Scientist: Which surface of the target, the eIF-4F 25 kDa subunit from Ditrysia, does this 87-residue minibinder cover?

Target sequence: MLLPSELRQGQDYAVFKQGVRPMWEDSNNVSGGRWVIMAENLHHLNAIWLDIVLLLIGENFENMDMISGVIVNVRFRSKVVIWTTNKSREENIKIAKKVKNTIAIRRKFDFQAHNASKILFSL

Starting binder: MSEYLKIPDGFVILNSEPKDPFQISSLILLKRENGKIKAVTLVKPNPDKPASDEEIEEAKEIFNSFAELLKEKAKELYGVELEVIKN

Predicted starting complex, target first:
Amino acid sequence: MLLPSELRQGQDYAVFKQGVRPMWEDSNNVSGGRWVIMAENLHHLNAIWLDIVLLLIGENFENMDMISGVIVNVRFRSKVVIWTTNKSREENIKIAKKVKNTIAIRRKFDFQAHNASKILFSL
Amino acid sequence: MSEYLKIPDGFVILNSEPKDPFQISSLILLKRENGKIKAVTLVKPNPDKPASDEEIEEAKEIFNSFAELLKEKAKELYGVELEVIKN
């Protein structure tokens, strides 16, 4: 079984809905943002990634329609990034709460607009 | 300008980290059809950062193995049937 921890640096996995391009310029993403979840270690990276993807496949988020997909970036500082179609604080907080309740992650999640480094809010 | 990998049917994959160029990108596209979820896997090298044939085949093996894990776990945990279509 091969997990993100077994990828080489510079590789990504992306799991997206058909019909949504995994780019911020896509009409589904242009007004949206992303949750950035930094992994503490490879065990956490694998757990975060797998559980989020399984939540998507099982349609276990209350607001599934606003989730475009999820990307894992294997870098020096690895992360899992959830792409959403809008920047609503209340709606995006529901997504982050579901993740934290499912995986029991205590690290702060930061929400950013696409193509920007400024944090709009955190949970 | 982002580095990207063109996928079938005119999809474009963009580098989500503009300063960290991707050598190989792997993507699963999910679509619900007839009560099933279709999972199409795509493994594409970045044309601007060449990868060896060995690196490409390794990435395909890794990504296809992950897609099979998803199929197994989705059925086990949620009773969801995935149809995996490999690149």
């Amino acid at each position: 079984m091969l997990l993100p921890s077994e990828l080489r640096q510079g590789q990504d996995y992306a799991v997206f809905k058909q019909g949504v391009r995994p780019m911020w310029e896509d009409s589904n993403n242009v007004s949206g943002g992303r949750w950035v979840i930094m992994a503490e270690n490879l065990h956490h990276l694998n757990a975060i990634w797998l559980d989020i993807v399984l939540l998507l496949i099982g349609e276990n988020f209350e607001n599934m329609d606003m989730i475009s997909g999820v990307i894992v970036n294997v870098r020096f500082r690895s992360k899992v990034v959830i792409w959403t179609t809008n920047k609503s604080r209340e709606e995006n907080i529901k997504i982050a709460k579901k993740v934290k309740n499912t995986i029991a992650i205590r690290r702060k999640f930061d929400f950013q607009a696409h193509n920007a480094s400024k944090i709009l809010f955190s949970l | 300008m982002s580095e990207y990998l063109k996928i079938p049917d005119g999809f474009v994959i963009l580098n989500s980290e503009p300063k960290d160029p991707f050598q190989i990108s792997s993507l699963i596209l999910l679509k619900r059809e007839n009560g099933k979820i279709k999972a199409v896997t795509l493994v594409k090298p970045n044309p601007d950062k060449p990868a060896s044939d060995e690196e490409i085949e390794e990435a395909k093996e890794i990504f296809n193995s992950f897609a099979e894990l998803l199929k197994e776990k989705a059925k086990e945990l949620y009773g969801v049937e995935l149809e995996v279509i490999k690149n």

Colleague: The site spans a strand edge, a neighboring helix and nearby loops, although the starting binder cannot be placed reliably. Every structure and outcome here is computed, and none comes from measurement.

Scientist: Any binding penalty from giving the binder leucine in place of Phe22 and glutamate in place of Leu27?

Colleague: Yes, a predicted penalty. Neither design has a dependable pose, so contacts cannot explain it. The starting binder remains the parent, the design each variant is made from and compared with.

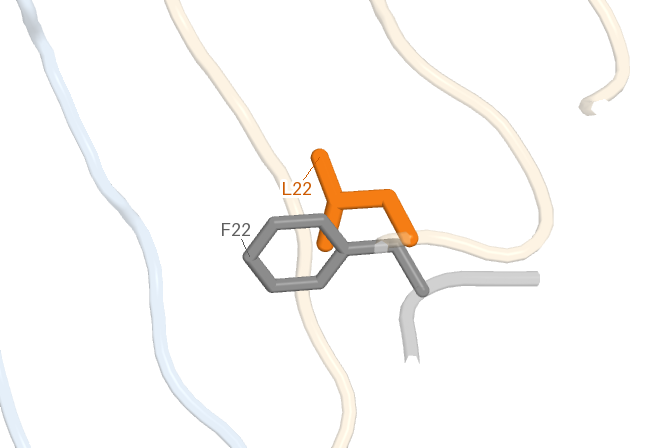
Leucine in place of Phe22, with the old binder overlaid on the new pose, old side chain gray and new orange; target residues, otherwise blue, are too distant to appear. The close-ups each come from a single predicted structure, whose polar contacts are dashed; a bond that most other predictions lack is treated as absent in the text.

Scientist: Would dropping the variant with lysine in place of Leu69 and isoleucine in place of Leu77 mean missing a better binder?

Colleague: No, drop it; predicted binding declines. Both mutations lie in the binder's second helix, but the pose is too uncertain to suggest a cause.

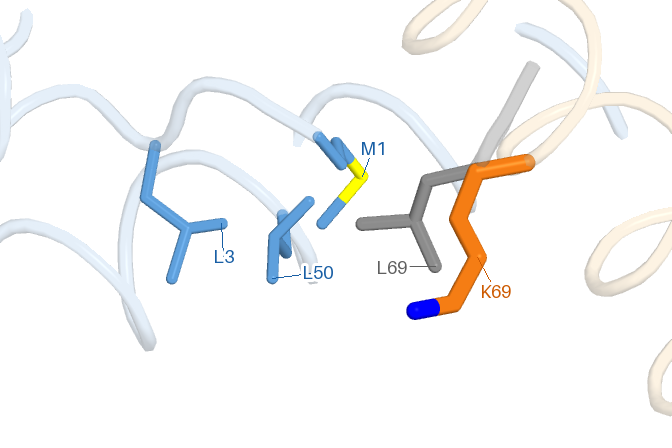
Lysine in place of Leu69, with target Met1, Leu3 and Leu50.

Scientist: Which way does affinity move with aspartate in place of Glu17 and methionine in place of Ser26?

Colleague: Upward, by prediction, making this the parent. A credible pose appears: Met26, on the binder's first strand, makes backbone hydrogen bonds with target Asp12 and Ala14 and rests against Leu7, Gln11 and Tyr13. The binder's loop residue Asp17 only grazes target Lys79. Either mutation could be responsible.

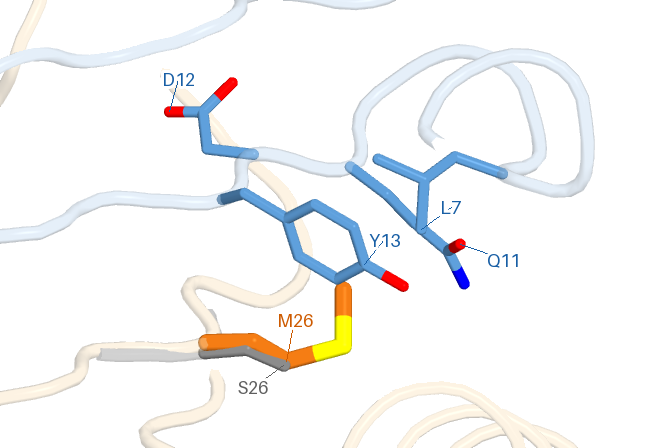
Methionine in place of Ser26, with target Leu7, Gln11, Asp12 and Tyr13.

Scientist: Should proline in place of Phe22 count as a gain-of-binding variant?

Colleague: Yes, it gains predicted binding and is carried forward. Phenylalanine only brushes target Gly10, Asp12 and Arg75, whereas proline settles against Asp12. Its rigid ring may steady the loop leading into the binder's first strand.

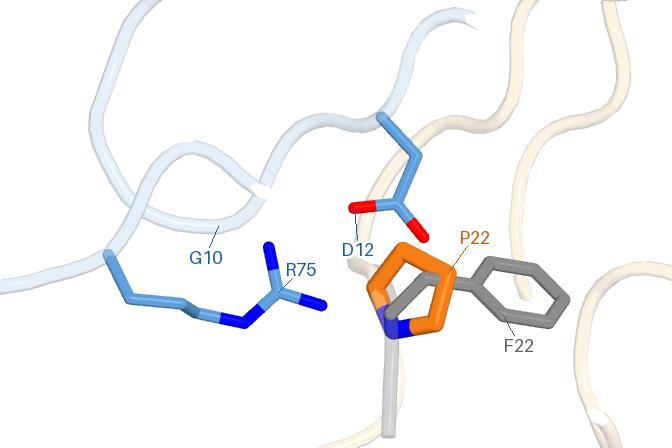
Proline in place of Phe22, with target Gly10, Asp12 and Arg75.

Scientist: Does glutamine in place of Leu69 make the binder less effective?

Colleague: No, it is modelled as about equally effective, and the parent stays. Leucine lies against target Leu50, while glutamine just reaches target Leu2. Binder Leu14 also leaves target Trp83, so neither lost contact seems essential.

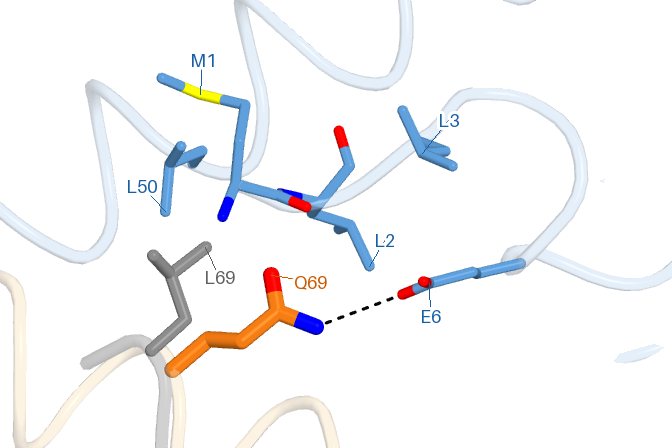
Glutamine in place of Leu69, with target Leu2, Leu3 and Leu50.

Scientist: Any penalty from valine in place of Ser16 and serine in place of Met26?

Colleague: None; the prediction is a bonus, and both are kept. Binder loop position 16 trades a hydrogen bond to target Lys79 for packing against Ile71, Asn73, Lys79 and Val81. Binder Ser26 loses target Gln11 but retains the backbone pairing. Valine's added packing may help, though its effect is not isolated.

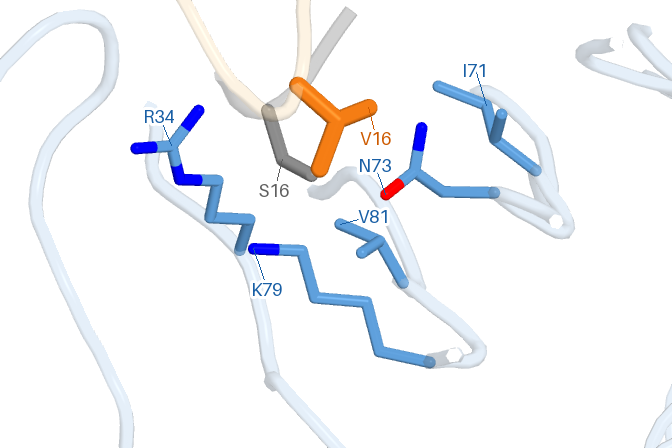
Valine in place of Ser16, with target Ile71, Asn73, Lys79 and Val81.

Scientist: If I leave out glutamate in place of Val16, do I miss a better binder?

Colleague: Yes, keep it as the parent; it is predicted to bind better. Glutamate still lies against target Lys79 and Val81, and forms salt bridges with Arg34 and Lys79. Its methylenes probably preserve some of valine's packing while its carboxylate complements the two positive charges.

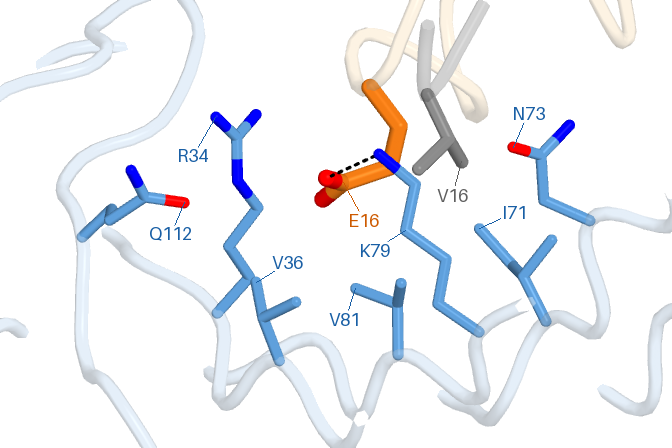
Glutamate in place of Val16, with target Arg34, Lys79 and Val81.

Scientist: Where does affinity go with phenylalanine in place of Ile13 and tryptophan in place of Ile28?

Colleague: Downward in the prediction, so neither is kept. In the binder's loop, Phe13 meets target Asp12, Ala14, Pro22 and Ile71, where isoleucine hardly makes contact. On its strand, Trp28 repeats isoleucine's backbone bonds and contact with target Val15. Binder Leu14 loses target Asp12, but with gains elsewhere, the contacts do not clearly explain the decline.

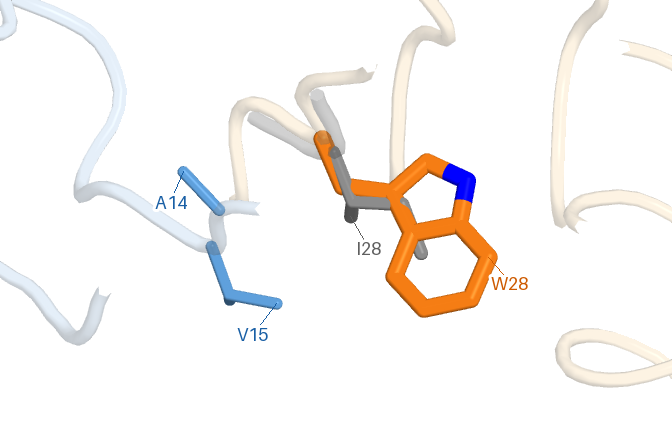
Tryptophan in place of Ile28, with target Ala14 and Val15.

Scientist: Is tyrosine in place of both Ile62 and Leu70 a gain-of-binding variant?

Colleague: No, computed binding is about neutral, and the parent stands. On the binder's second helix, Tyr62 adds a hydrogen bond to the backbone of target Glu6, and Tyr70 one to target Trp49. However, the pose shifts and binder Gln23 and Ile24 lose their backbone pairing, perhaps cancelling those gains.

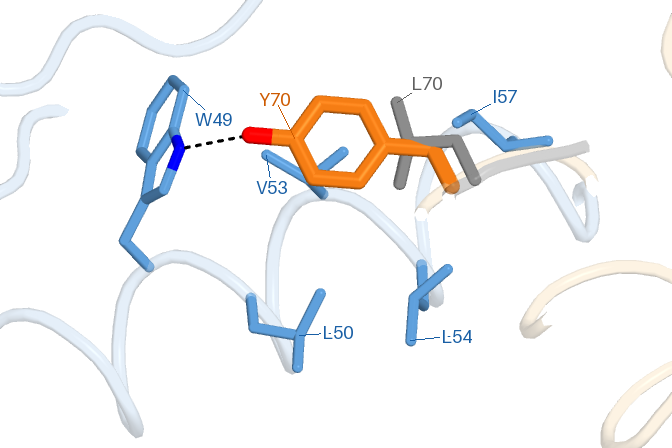
Tyrosine in place of Leu70, with target Trp49, Leu50, Val53 and Ile57.

Scientist: Is the binder less effective with isoleucine in place of Pro8 and valine in place of Ile13?

Colleague: No, expected binding is similar, and neither is adopted. Ile8, in the binder's first helix, newly reaches target Arg21 and Pro22, while binder position 13 loses its faint contacts. Both positions may be peripheral.

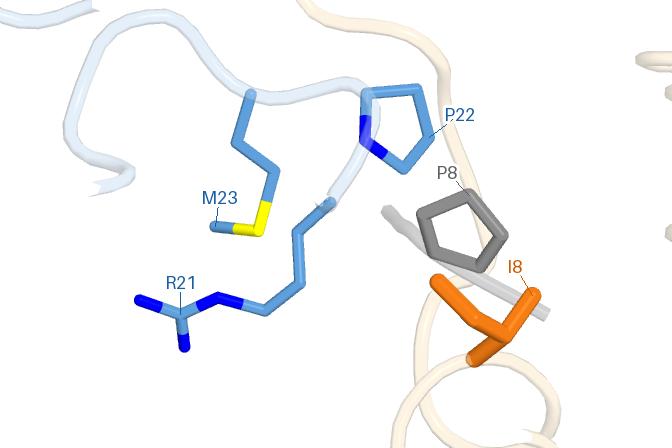
Isoleucine in place of Pro8, with target Arg21, Pro22 and Met23.

Scientist: Any penalty from valine in place of Tyr4 and tyrosine in place of Leu69?

Colleague: None predicted, and no bonus either, so the parent is unchanged. Binder position 4 has no lasting contact either way, and Tyr69 covers the same target residues as leucine, Leu3 and Leu50.

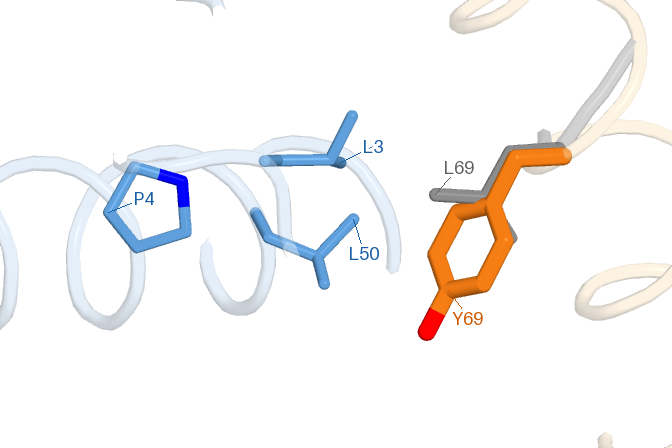
Tyrosine in place of Leu69, with target Leu3, Pro4 and Leu50.

Scientist: Would skipping threonine in place of Val40 cost me a better binder?

Colleague: No, it is predicted to bind about the same, so valine stays. Neither residue engages the target from this position on the binder's second strand, though the pose moves and binder Leu14 and Arg32 lose contacts.

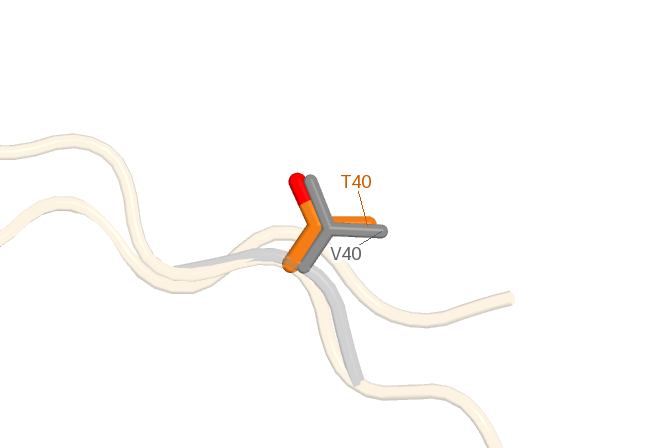
Threonine in place of Val40, with no target residue near enough to show.

Scientist: Which direction does affinity take with arginine in place of Ile62 and alanine in place of Phe66?

Colleague: Steeply downward, as modelled, and both are discarded. Isoleucine rests against target Arg8, whereas arginine brings a like charge beside it. Alanine gives up phenylalanine's contact with target Trp49 for Leu2, and the pose shifts. Repulsion and lost hydrophobic packing could both contribute.

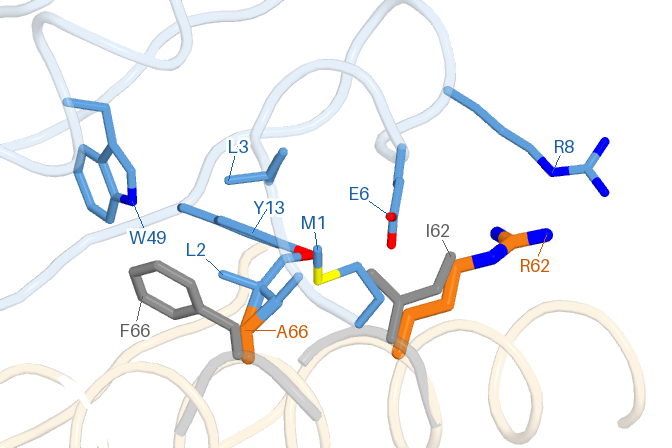
Alanine in place of Phe66 and arginine in place of Ile62, with target Leu2, Arg8, Tyr13 and Trp49.

Scientist: Does lysine in place of Arg32 qualify as a gain in binding?

Colleague: No, the prediction is roughly neutral, and arginine remains. Lysine, on the binder's first strand, keeps the salt bridge to target Glu59 but lacks arginine's hydrogen bonds to the target backbone at Leu56 and Ile57. Those bonds appear dispensable.

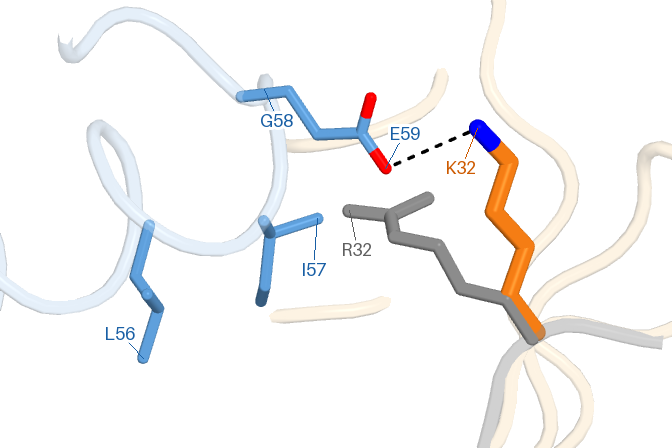
Lysine in place of Arg32, with target Leu56, Ile57, Gly58 and Glu59.

Scientist: Do methionine in place of Asn15 and isoleucine in place of Phe63 render the binder less effective?

Colleague: No, more effective by prediction, and this becomes the parent. Methionine, in the loop, only skims target Trp24 and Trp83, and isoleucine touches target Tyr13 less than phenylalanine does. Along that helix, however, binder Glu58, Ile62 and Phe66 gain contacts with target Arg8, Tyr13 and Pro4, respectively. The helix may seat better, but neither mutation can be credited alone.

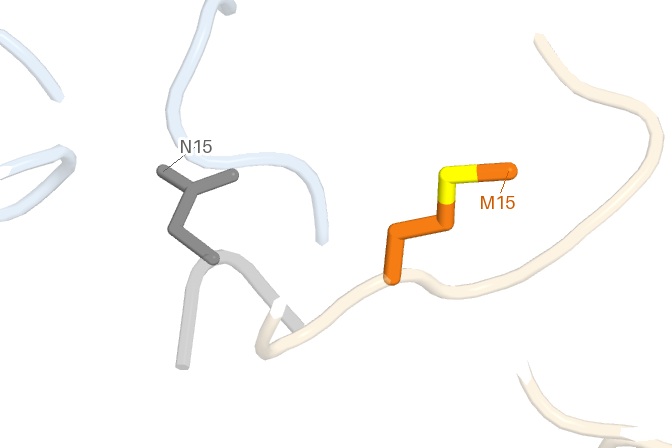
Methionine in place of Asn15, with the old binder overlaid on the new pose and no target residue near enough to show.

Scientist: Any penalty from phenylalanine in place of Ile62 and isoleucine in place of Leu70?

Colleague: Yes, a computed penalty, so the parent holds. Binder position 62 exchanges target Ser5 and Arg8 for Glu6 and Leu7, and position 70 loses target Leu54. Binder Glu58, Phe66 and Leu69 also shed contacts, suggesting a poorer fit along the helix.

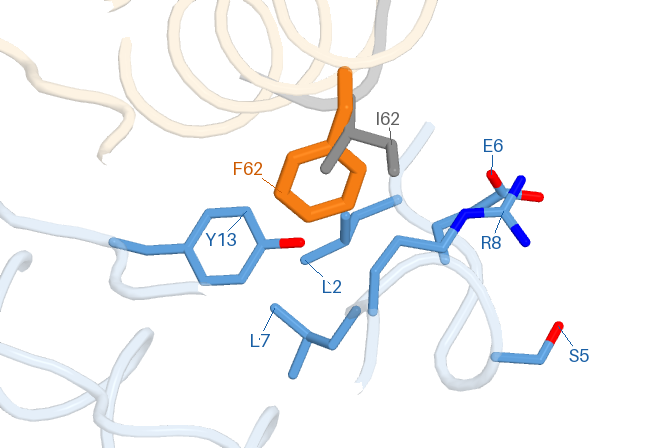
Phenylalanine in place of Ile62, with target Ser5, Glu6, Leu7, Arg8 and Tyr13.

Scientist: Would dropping histidine in place of Ile24, paired with tyrosine in place of Ser26, mean missing a better binder?

Colleague: No, drop it; predicted binding falls sharply. Histidine loses isoleucine's backbone bond to target Asp12. Tyrosine adds contacts with target Leu7 and Gln11, but the pose shifts, and binder Glu16 and Asp20 lose hydrogen bonds to target Arg34 and Arg75. The pair may unsettle both strand and loop.

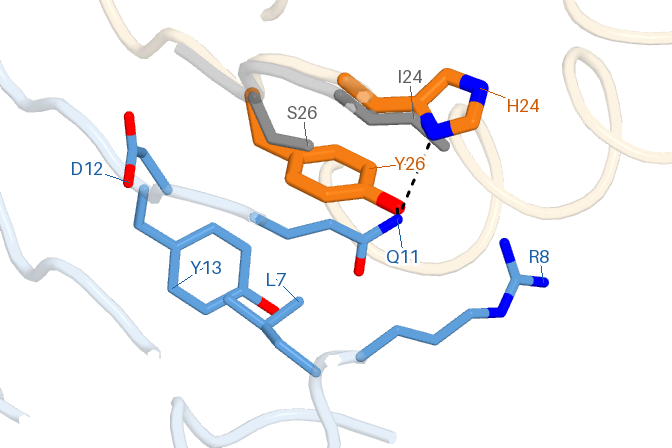
Tyrosine in place of Ser26 and histidine in place of Ile24, with target Leu7, Gln11, Asp12 and Tyr13.

Scientist: Which design comes out best overall?

Colleague: The binder carrying Met15, Glu16, Asp17, Pro22 and Ile63, with serine back at position 26. It is predicted to bind far better than the start, with a confidently modelled interface.

Its sequence: MSEYLKIPDGFVILMEDPKDPPQISSLILLKRENGKIKAVTLVKPNPDKPASDEEIEEAKEIINSFAELLKEKAKELYGVELEVIKN

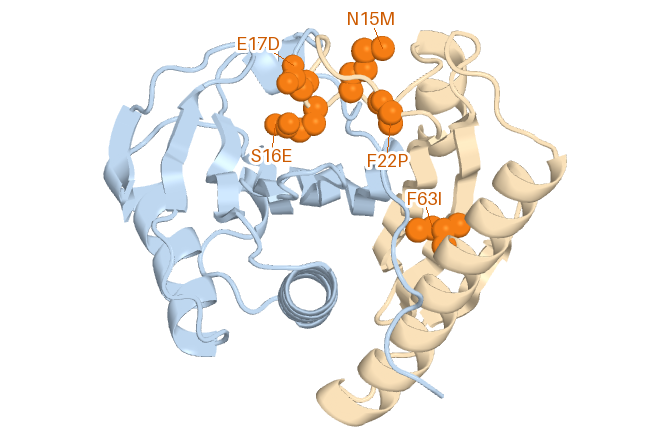
The whole final complex, target pale blue and binder pale orange, with side chains that differ from the start as orange spheres.

Scientist: What does this target want from a binder?

Colleague: The predictions favor backbone pairing of binder Gln23, Ile24, Ser26, Ile28 and Leu30 along target Gly10 to Gln18. In the preceding binder loop, they favor proline at 22 and glutamate at 16, facing target Arg34 and Lys79; single mutations support both. Binder Asp20, Glu58 and Arg32 complement target Arg75, Arg8 and Glu59, and lysine also serves at 32.

They also favor a hydrophobic helix face: binder Ile62 against target Arg8 and Tyr13, with binder Phe66 and Leu70 covering the target helix from Trp49 to Ile57. Binder position 69 tolerates glutamine or tyrosine.

The warnings all come from paired mutations. Above all, the predictions argue against a positive charge at binder position 62 with a small residue at 66, and against histidine at 24 with tyrosine at 26. Larger aromatics at 13 and 28, or phenylalanine at 62 with isoleucine at 70, are also disfavored, so extra bulk is no assurance of a better fit.